# Designing a minibinder for a Venturia superoxide dismutase domain protein

The target is a superoxide dismutase copper/zinc binding domain-containing protein from Venturia.

Target sequence: MRSSAVLLLCAAVANAQVKMCPLPPANASVPAAVPAPKVSNDPCGAMYIAELKTGSATGSVELSPEETGIEIKVKLTLPAVGMPFMWHIHAKPVPADGNCTGTAAHFDPYAISAGCMCDKSKRQFCQLGDESGKWGNITAGGAFAATYKDEFLSLKTGDKAFVGDKSIVIHSFDNKRIACANITEMKM

Starting binder: MTKDQLDSYYYYGVYLFGFLLKKGDEENLEELMRLYKAGDDKAFAEFVEEQIAKNKKDFSEYMQ

Co-folded model of the target and the binder:
């Protein structure tokens, strides 16, 4: 069975394209997935922060506007178990009771989740909030720091891609939500 | 397959591992681990893609 399955996989690989979004079915009238546009921001605009204080992962995620997209500075301390960790921007803020379940699903204003895998070589087709898909998992516990440029997010109030009133959620490998915090405007 | 695409398949491989574990799908969990340990990148990527497609609805819900 396994040898036959390996041979079938090899044959399929020889004739098949590895498909990520946005290839439509050959005979379908369903339109291709729509790429997220790159976002124009005001580099002098307000900065935002999520402060993770109460869960098993702690630290901060700072968001700074840039002419295109935003800069994200991540500084976390992760627990010694549960790696690799994932993190996302979620569609709803953290409820008053602090329950991370109430943050709902990933921020996905362009409905990419309807059938697209995030390919980090084509980030315009990732869910806007899928930061781990864009940049990779956090593979070890302890201190983690990284800086990313996300061209598809907005810090301008009213934009479809605006994330300044959303939430950050940290997940363990089994997709449990181990920490969450609201993204809020930084006071000067 | 580019290195960035392979990295994306390893990212989804972690999700798939957690999903199969929760589902109790021992046969496919063992195959995922075997392909990962074997270092056969093409076979690993194809298996990940196949499992996600076969379980599309449940896997999408799991990832939320």
């Amino acid at each position: 069975m396994r040898s036959s399955a390996v041979l079938l996989l090899c044959a399929a690989v020889a004739n098949a394209q590895v498909k990520m979004c946005p290839l439509p079915p050959a005979n379908a009238s369903v339109p291709a997935a729509v790429p997220a546009p790159k976002v124009s921001n005001d580099p002098c605009g307000a900065m935002y922060i999520a402060e993770l204080k109460t869960g098993s992962a702690t630290g901060s995620v700072e968001l700074s506007p840039e002419e295109t997209g935003i800069e994200i500075k991540v500084k976390l301390t992760l627990p010694a178990v549960g790696m690799p960790f994932m993190w996302h921007i979620h569609a709803k803020p953290v409820p008053a009771d602090g329950n991370c379940t109430g943050t709902a699903a990933h921020f996905d204003p362009y409905a990419i989740s309807a059938g697209c895998m995030c390919d980090k070589s084509k980030r315009q087709f990732c869910q806007l909030g899928d930061e781990s898909g864009k940049w990779g998992n956090i593979t070890a516990g302890g201190a983690f720091a990284a800086t990313y440029k996300d061209e598809f997010l907005s810090l301008k109030t009213g934009d479809k891609a605006f994330v300044g009133d959303k939430s950050i959620v940290i997940h363990s490998f089994d997709n449990k939500r181990i920490a969450c915090a609201n993204i809020t405007e930084m006071k000067m | 397959m580019t290195k960035d695409q392979l990295d994306s398949y390893y990212y989804y491989g972690v999700y798939l591992f957690g999903f199969l574990l929760k589902k109790g799908d021992e046969e496919n969990l063992e195959e995922l681990m075997r392909l990962y340990k074997a270092g056969d990148d093409k076979a690993f990527a194809e298996f990940v893609e196949e499992q996600i497609a076969k379980n599309k609805k449940d896997f999408s819900e799991y990832m939320q």

All structures and binding outcomes here are computed, and none has been checked by experiment.

## Design 1: Glu46→Phe

Q: What does Glu46→Phe do in the binder's third helix?

A: It ranks worse than the start, which remains the current lead. Glu46 has no lasting target contact, and phenylalanine only grazes target Val18 as the binder shifts, so the ring probably finds little to bury against.

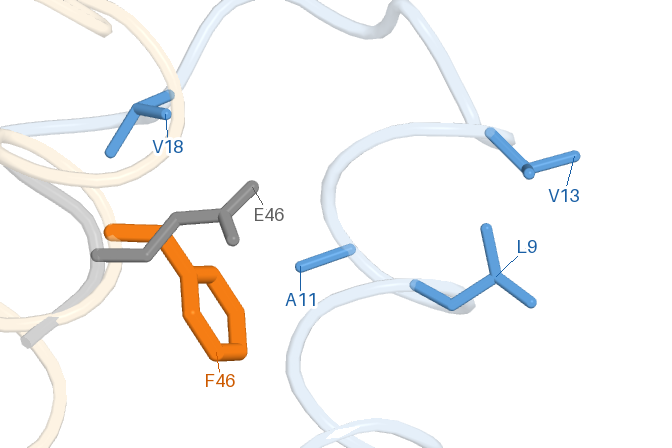
Glu46→Phe, with the old side chain gray, the new one orange, and target residues including Val13 and Val18 blue. Dashes in these pictures mark polar contacts in a single prediction; only those that persist from model to model count as bonds in the text.

## Design 2: Tyr15→His + Arg34→Tyr

Q: How do Tyr15→His + Arg34→Tyr, in the first and second helices, fare?

A: Predicted binding is reduced. Tyr15 lies against target Met86 and Asn175 and hydrogen-bonds to target His88. Histidine keeps only Met86, perhaps for lack of reach. Neither residue at position 34 engages the target.

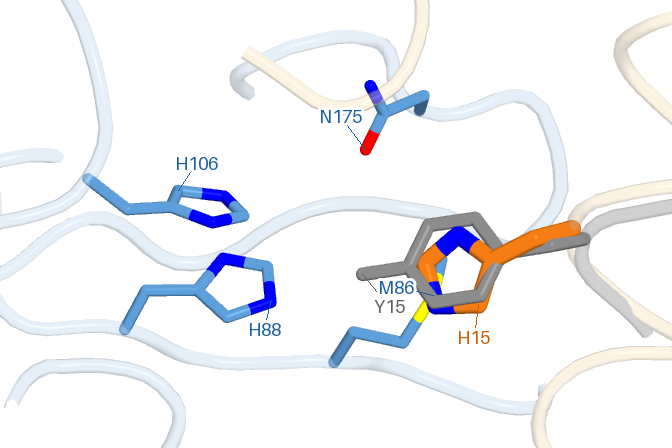
Tyr15→His with target Met86, His88 and Asn175.

## Design 3: Ser8→Trp

Q: What follows from Ser8→Trp in the first helix?

A: It ranks far worse, and the binder cannot be placed reliably. Ser8 hydrogen-bonds to the backbone of target Lys120, an approach that may be too close to admit tryptophan.

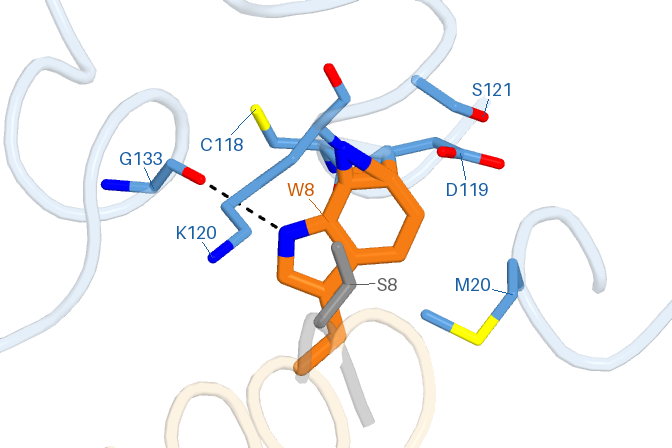
Ser8→Trp with target Cys118, Asp119 and Lys120.

## Design 4: Tyr12→Asp

Q: One helical turn along, what does Tyr12→Asp do?

A: It is predicted to weaken binding greatly, leaving the binding mode uncertain. Tyr12 rests against target Met117 and Cys118 and hydrogen-bonds to the latter's backbone. A short, charged aspartate probably suits these sulfur-containing residues poorly.

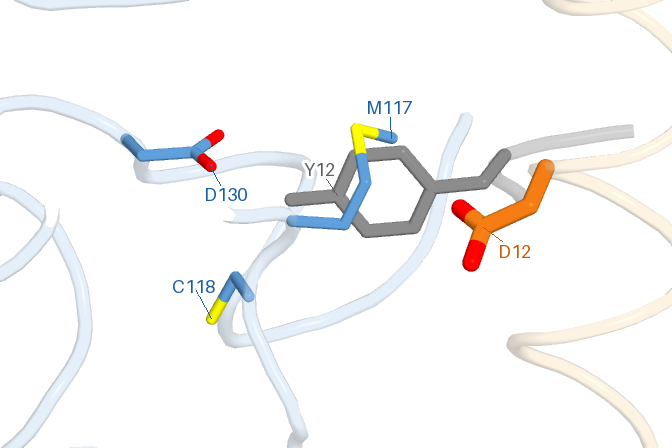
Tyr12→Asp with target Met117, Cys118 and Asp130.

## Design 5: Tyr15→Arg + Glu46→His

Q: How does Tyr15→Arg + Glu46→His compare with the current lead?

A: It underperforms in silico. Arg15 keeps target Met86 but loses His88 and Asn175, while binder His46 finds no stable partner. Since arginine is long, reach alone seems unable to replace tyrosine's ring and hydroxyl.

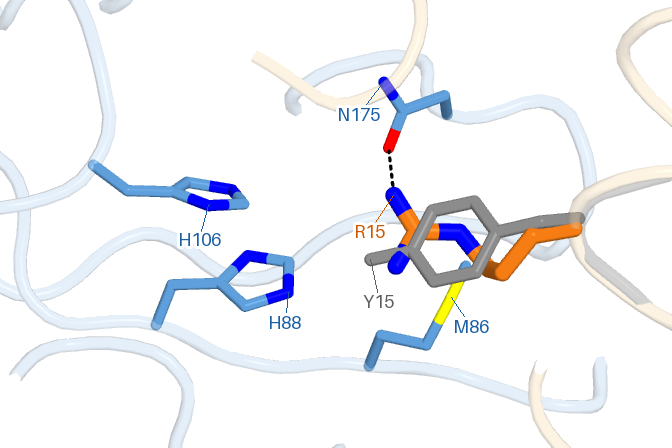
Tyr15→Arg with target Met86, His88 and Asn175.

## Design 6: Tyr62→Asn

Q: Near the binder's C-terminus, what is the effect of Tyr62→Asn?

A: It is far inferior by the score, with no dependable placement. Tyr62 leans on target Asn175 and hydrogen-bonds to the backbone of target Asp174. Asparagine is probably too small to do both.

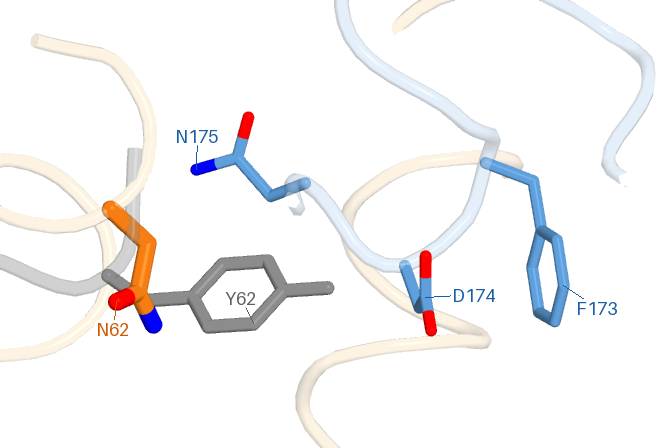
Tyr62→Asn laid onto the earlier pose, with target Phe173, Asp174 and Asn175.

## Design 7: Glu46→Met + Tyr62→Arg

Q: What happens with Glu46→Met + Tyr62→Arg?

A: Predicted binding is sharply reduced, and the complex is too uncertain to read contacts from. Design 6 makes the loss of Tyr62 the likelier cause, though Met46 may contribute.

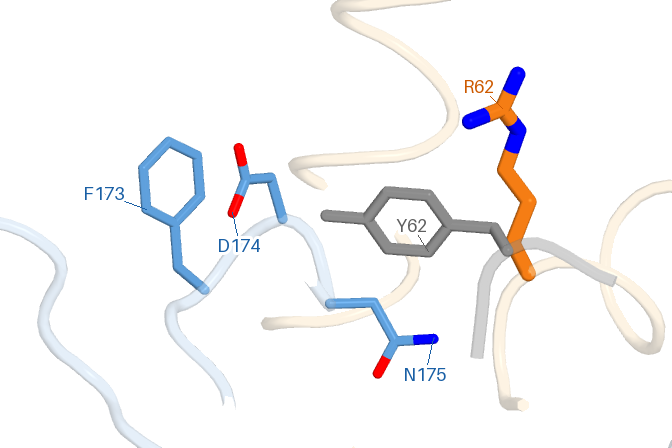
Tyr62→Arg with target Phe173, Asp174 and Asn175.

## Design 8: Tyr11→Phe + Met63→Arg

Q: How does Tyr11→Phe + Met63→Arg, spanning the first and third helices, perform?

A: It outperforms the start in silico and becomes the current lead. Tyr11 hydrogen-bonds to target Asp130 and the Gly133 backbone. In a shifted pose, Phe11 instead settles against target Lys120, Trp135 and Gly136.

Arg63 keeps methionine's backbone hydrogen bond to target His106 and adds contacts including target Ala114 and a salt bridge with Asp130. That carboxylate thus trades a neutral partner for a charged one, plausibly a benefit, though this design cannot apportion credit.

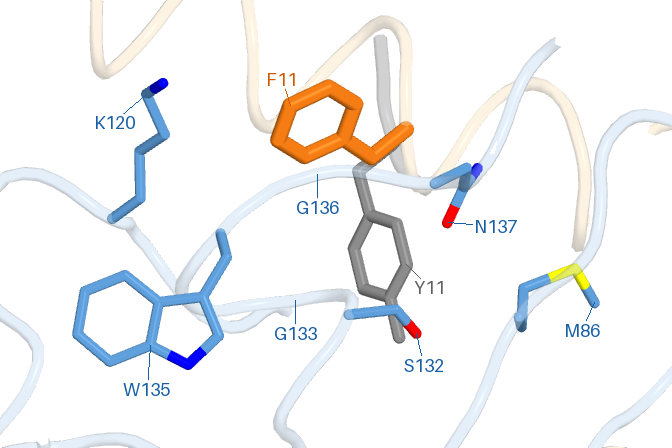
Tyr11→Phe with target Lys120, Gly133, Trp135, Gly136 and Asn137.

## Design 9: Phe17→Leu + Lys56→Phe

Q: What comes of adding Phe17→Leu + Lys56→Phe?

A: Predicted binding is improved, and both substitutions carry forward. Leu17 preserves the contact with target Phe173. Lys56 merely brushes target Pro22, whereas Phe56 covers target Gly115 and Cys116 as the binder repositions. This added loop packing may explain the gain, but it is not tested alone.

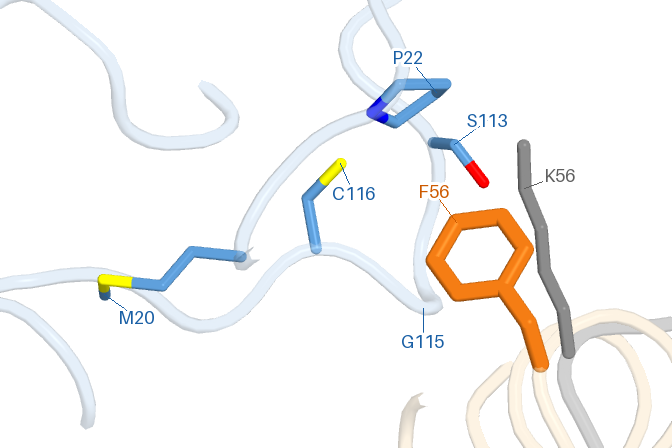
Lys56→Phe with target Pro22, Gly115 and Cys116.

## Design 10: Tyr12→Arg + Ala53→Leu

Q: Where does Tyr12→Arg + Ala53→Leu rank?

A: It ranks far worse. Arg12 keeps target Met117 but loses tyrosine's hydrogen bonds to Cys118 and Asp130, and binder Leu53 makes no persistent contact. The pose moves, breaking the salt bridge between binder Asp4 and target Lys120. Alongside design 4, this suggests that neither charge suits position 12.

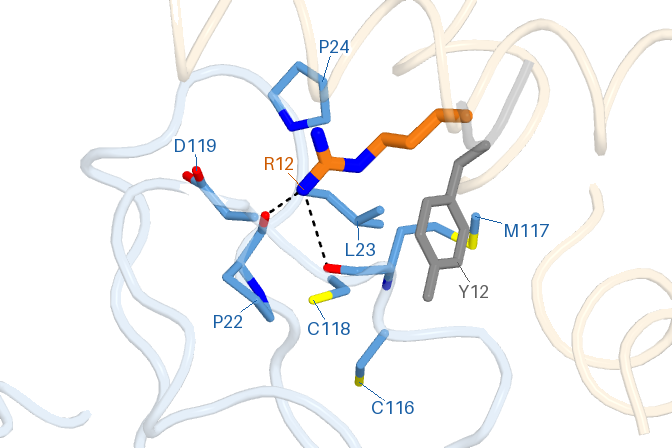
Tyr12→Arg with target Cys116, Met117 and Cys118.

## Design 11: Leu21→Phe + Arg63→Lys

Q: What does Leu21→Phe + Arg63→Lys do?

A: The pair is predicted to weaken binding. Phe21 loses leucine's contact with target Phe173. Lys63 retains the salt bridge to target Asp130 but stops packing against His106, perhaps because it lacks arginine's flat guanidinium group. Either loss could matter.

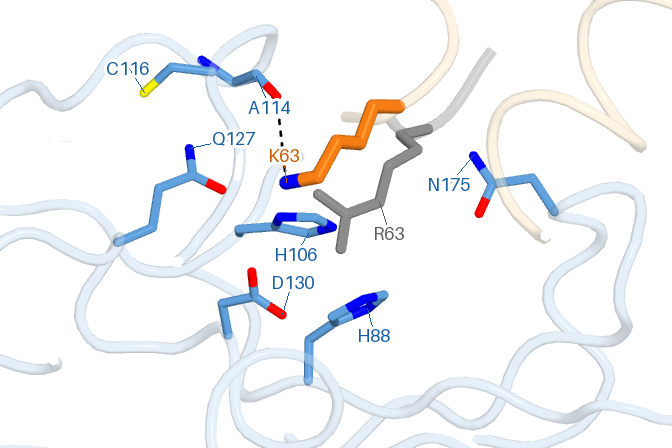
Arg63→Lys with target His106, Ala114, Gln127 and Asp130.

## Design 12: Phe56→Gln + Arg63→Phe

Q: How does the binder respond to Phe56→Gln + Arg63→Phe?

A: It underperforms heavily in silico. Gln56 meets target Pro22 instead of Gly115 and Cys116. Phe63 still touches target His106 and Ala114 but cannot form a salt bridge with Asp130. In the altered pose, binder Tyr15 also loses its hydrogen bond to target His88.

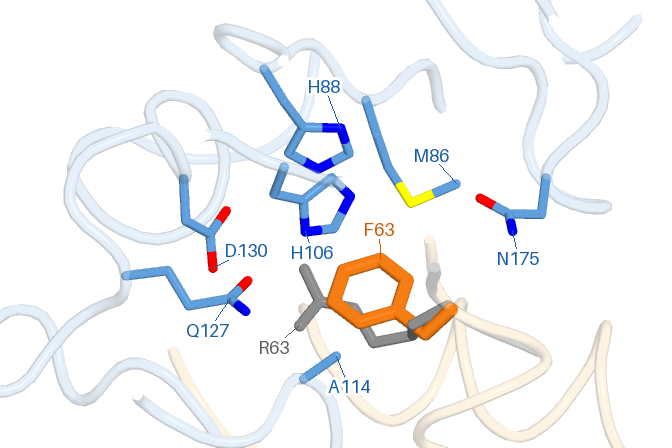
Arg63→Phe with target His106, Ala114 and Asp130.

## Design 13: Gln5→Ile + Leu21→Glu

Q: What about Gln5→Ile + Leu21→Glu, at opposite ends of the first helix?

A: Predicted binding is greatly reduced. Ile5 exchanges glutamine's hydrogen bond with target Asp119 for contact with target Val18. Glu21 only skims target Phe173, whose nonpolar ring probably prefers leucine. The two effects cannot be separated.

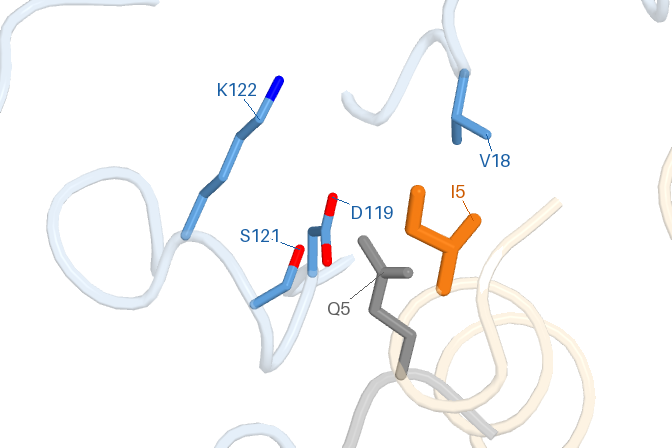
Gln5→Ile with target Val18 and Asp119.

## Design 14: Tyr12→Phe

Q: What happens when Tyr12→Phe removes just a hydroxyl?

A: It is predicted to strengthen binding and joins the current lead. The hydrogen bonds to target Cys118 and Asp130 disappear, and the ring lies along target Gly115, Cys116 and Met117. Binder Ser8 and Phe56 gain contacts with target Met117 and Ser113, respectively. Aromatic packing therefore seems to matter more here than hydrogen bonding.

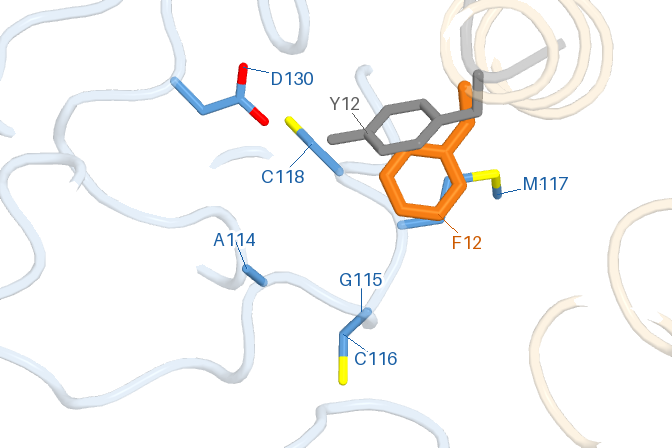
Tyr12→Phe with target Gly115, Cys116, Met117 and Cys118.

## Design 15: Gln5→Trp + Ile52→Leu

Q: How does Gln5→Trp + Ile52→Leu fare?

A: It is inferior by the score. Gln5 sits against target Asp119, which tryptophan hardly contacts despite its size. Leu52 gives up isoleucine's faint touch on target Gly115, so neither substitution appears to add packing.

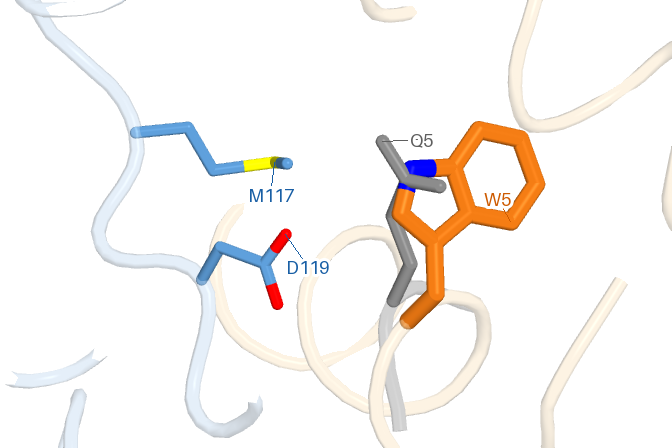
Gln5→Trp with target Met117 and Asp119.

## Design 16: Phe11→Tyr

Q: What does restoring a hydroxyl through Phe11→Tyr do?

A: It ranks worse, so Phe11 stays. Tyrosine leaves target Lys120 and Gly136 and hydrogen-bonds to target Asp130, Ser132 and the Gly133 backbone. The contacts alone do not explain the decline; possibly these bonds fail to repay the cost of stripping water from the polar groups.

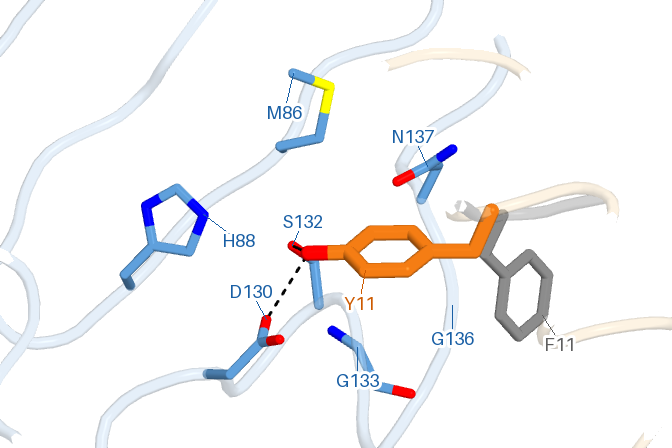
Phe11→Tyr with target Asp130, Ser132, Gly133 and Gly136.

## Design 17: Gly18→Val + Gln64→Tyr

Q: What results from Gly18→Val + Gln64→Tyr?

A: The pair is far inferior by the score and yields no trustworthy arrangement. Gly18 lightly touches target Phe173 and Asp174, where valine may not fit. The terminal Gln64 nestles against target Ala105 and Ala114, and its backbone hydrogen-bonds to target Arg177. Tyrosine might disturb that fit, so either substitution could be responsible.

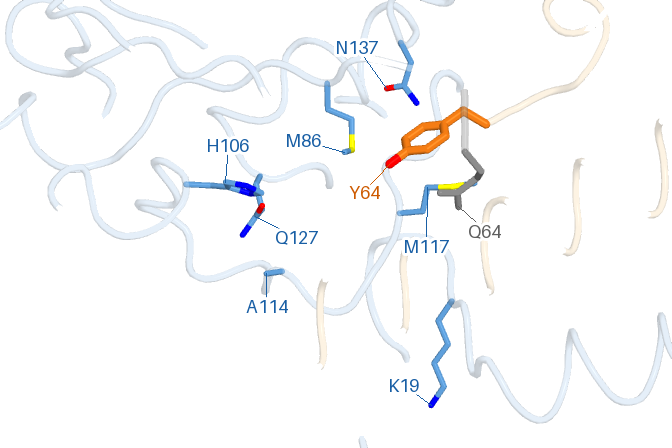
Gln64→Tyr with target His106 and Ala114.

## What the target wants from a binder

Design 14 is the best overall and ranks far better than the start. It carries Tyr11→Phe + Tyr12→Phe + Phe17→Leu + Lys56→Phe + Met63→Arg.

Final binder: MTKDQLDSYYFFGVYLLGFLLKKGDEENLEELMRLYKAGDDKAFAEFVEEQIAKNFKDFSEYRQ

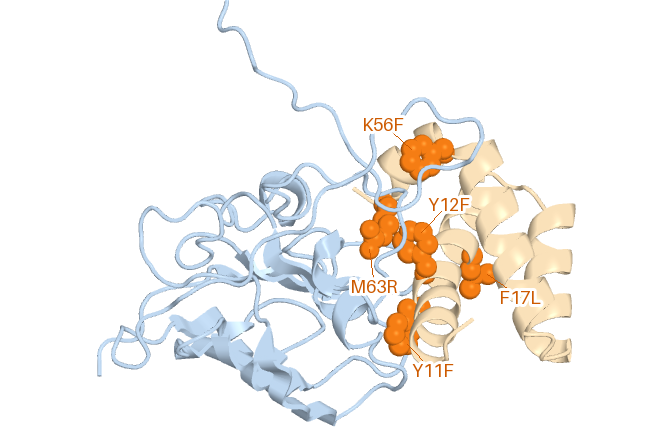
The final complex, with the target pale blue, the binder pale orange and the changed side chains as orange spheres.

The predictions favor phenylalanine over tyrosine at binder positions 11 and 12, each supported by a single substitution. Phe12 and Phe56 cover the target loop around Gly115, while Leu17 and Leu21 meet target Phe173. Arg63 combines packing with a positive charge for target Asp130. The evidence for positions 17, 21, 56 and 63 comes only from paired substitutions.

Tyrosine remains favored at positions 15 and 62, reaching target His88 and Asp174, as does a small serine at 8. Binder Asp4 and Asp7 form modeled salt bridges with target Lys120, though neither is varied. The predictions argue against bulk at position 8, charge at 12 and, more tentatively, replacing Gln5, Gly18, Leu21 or Gln64.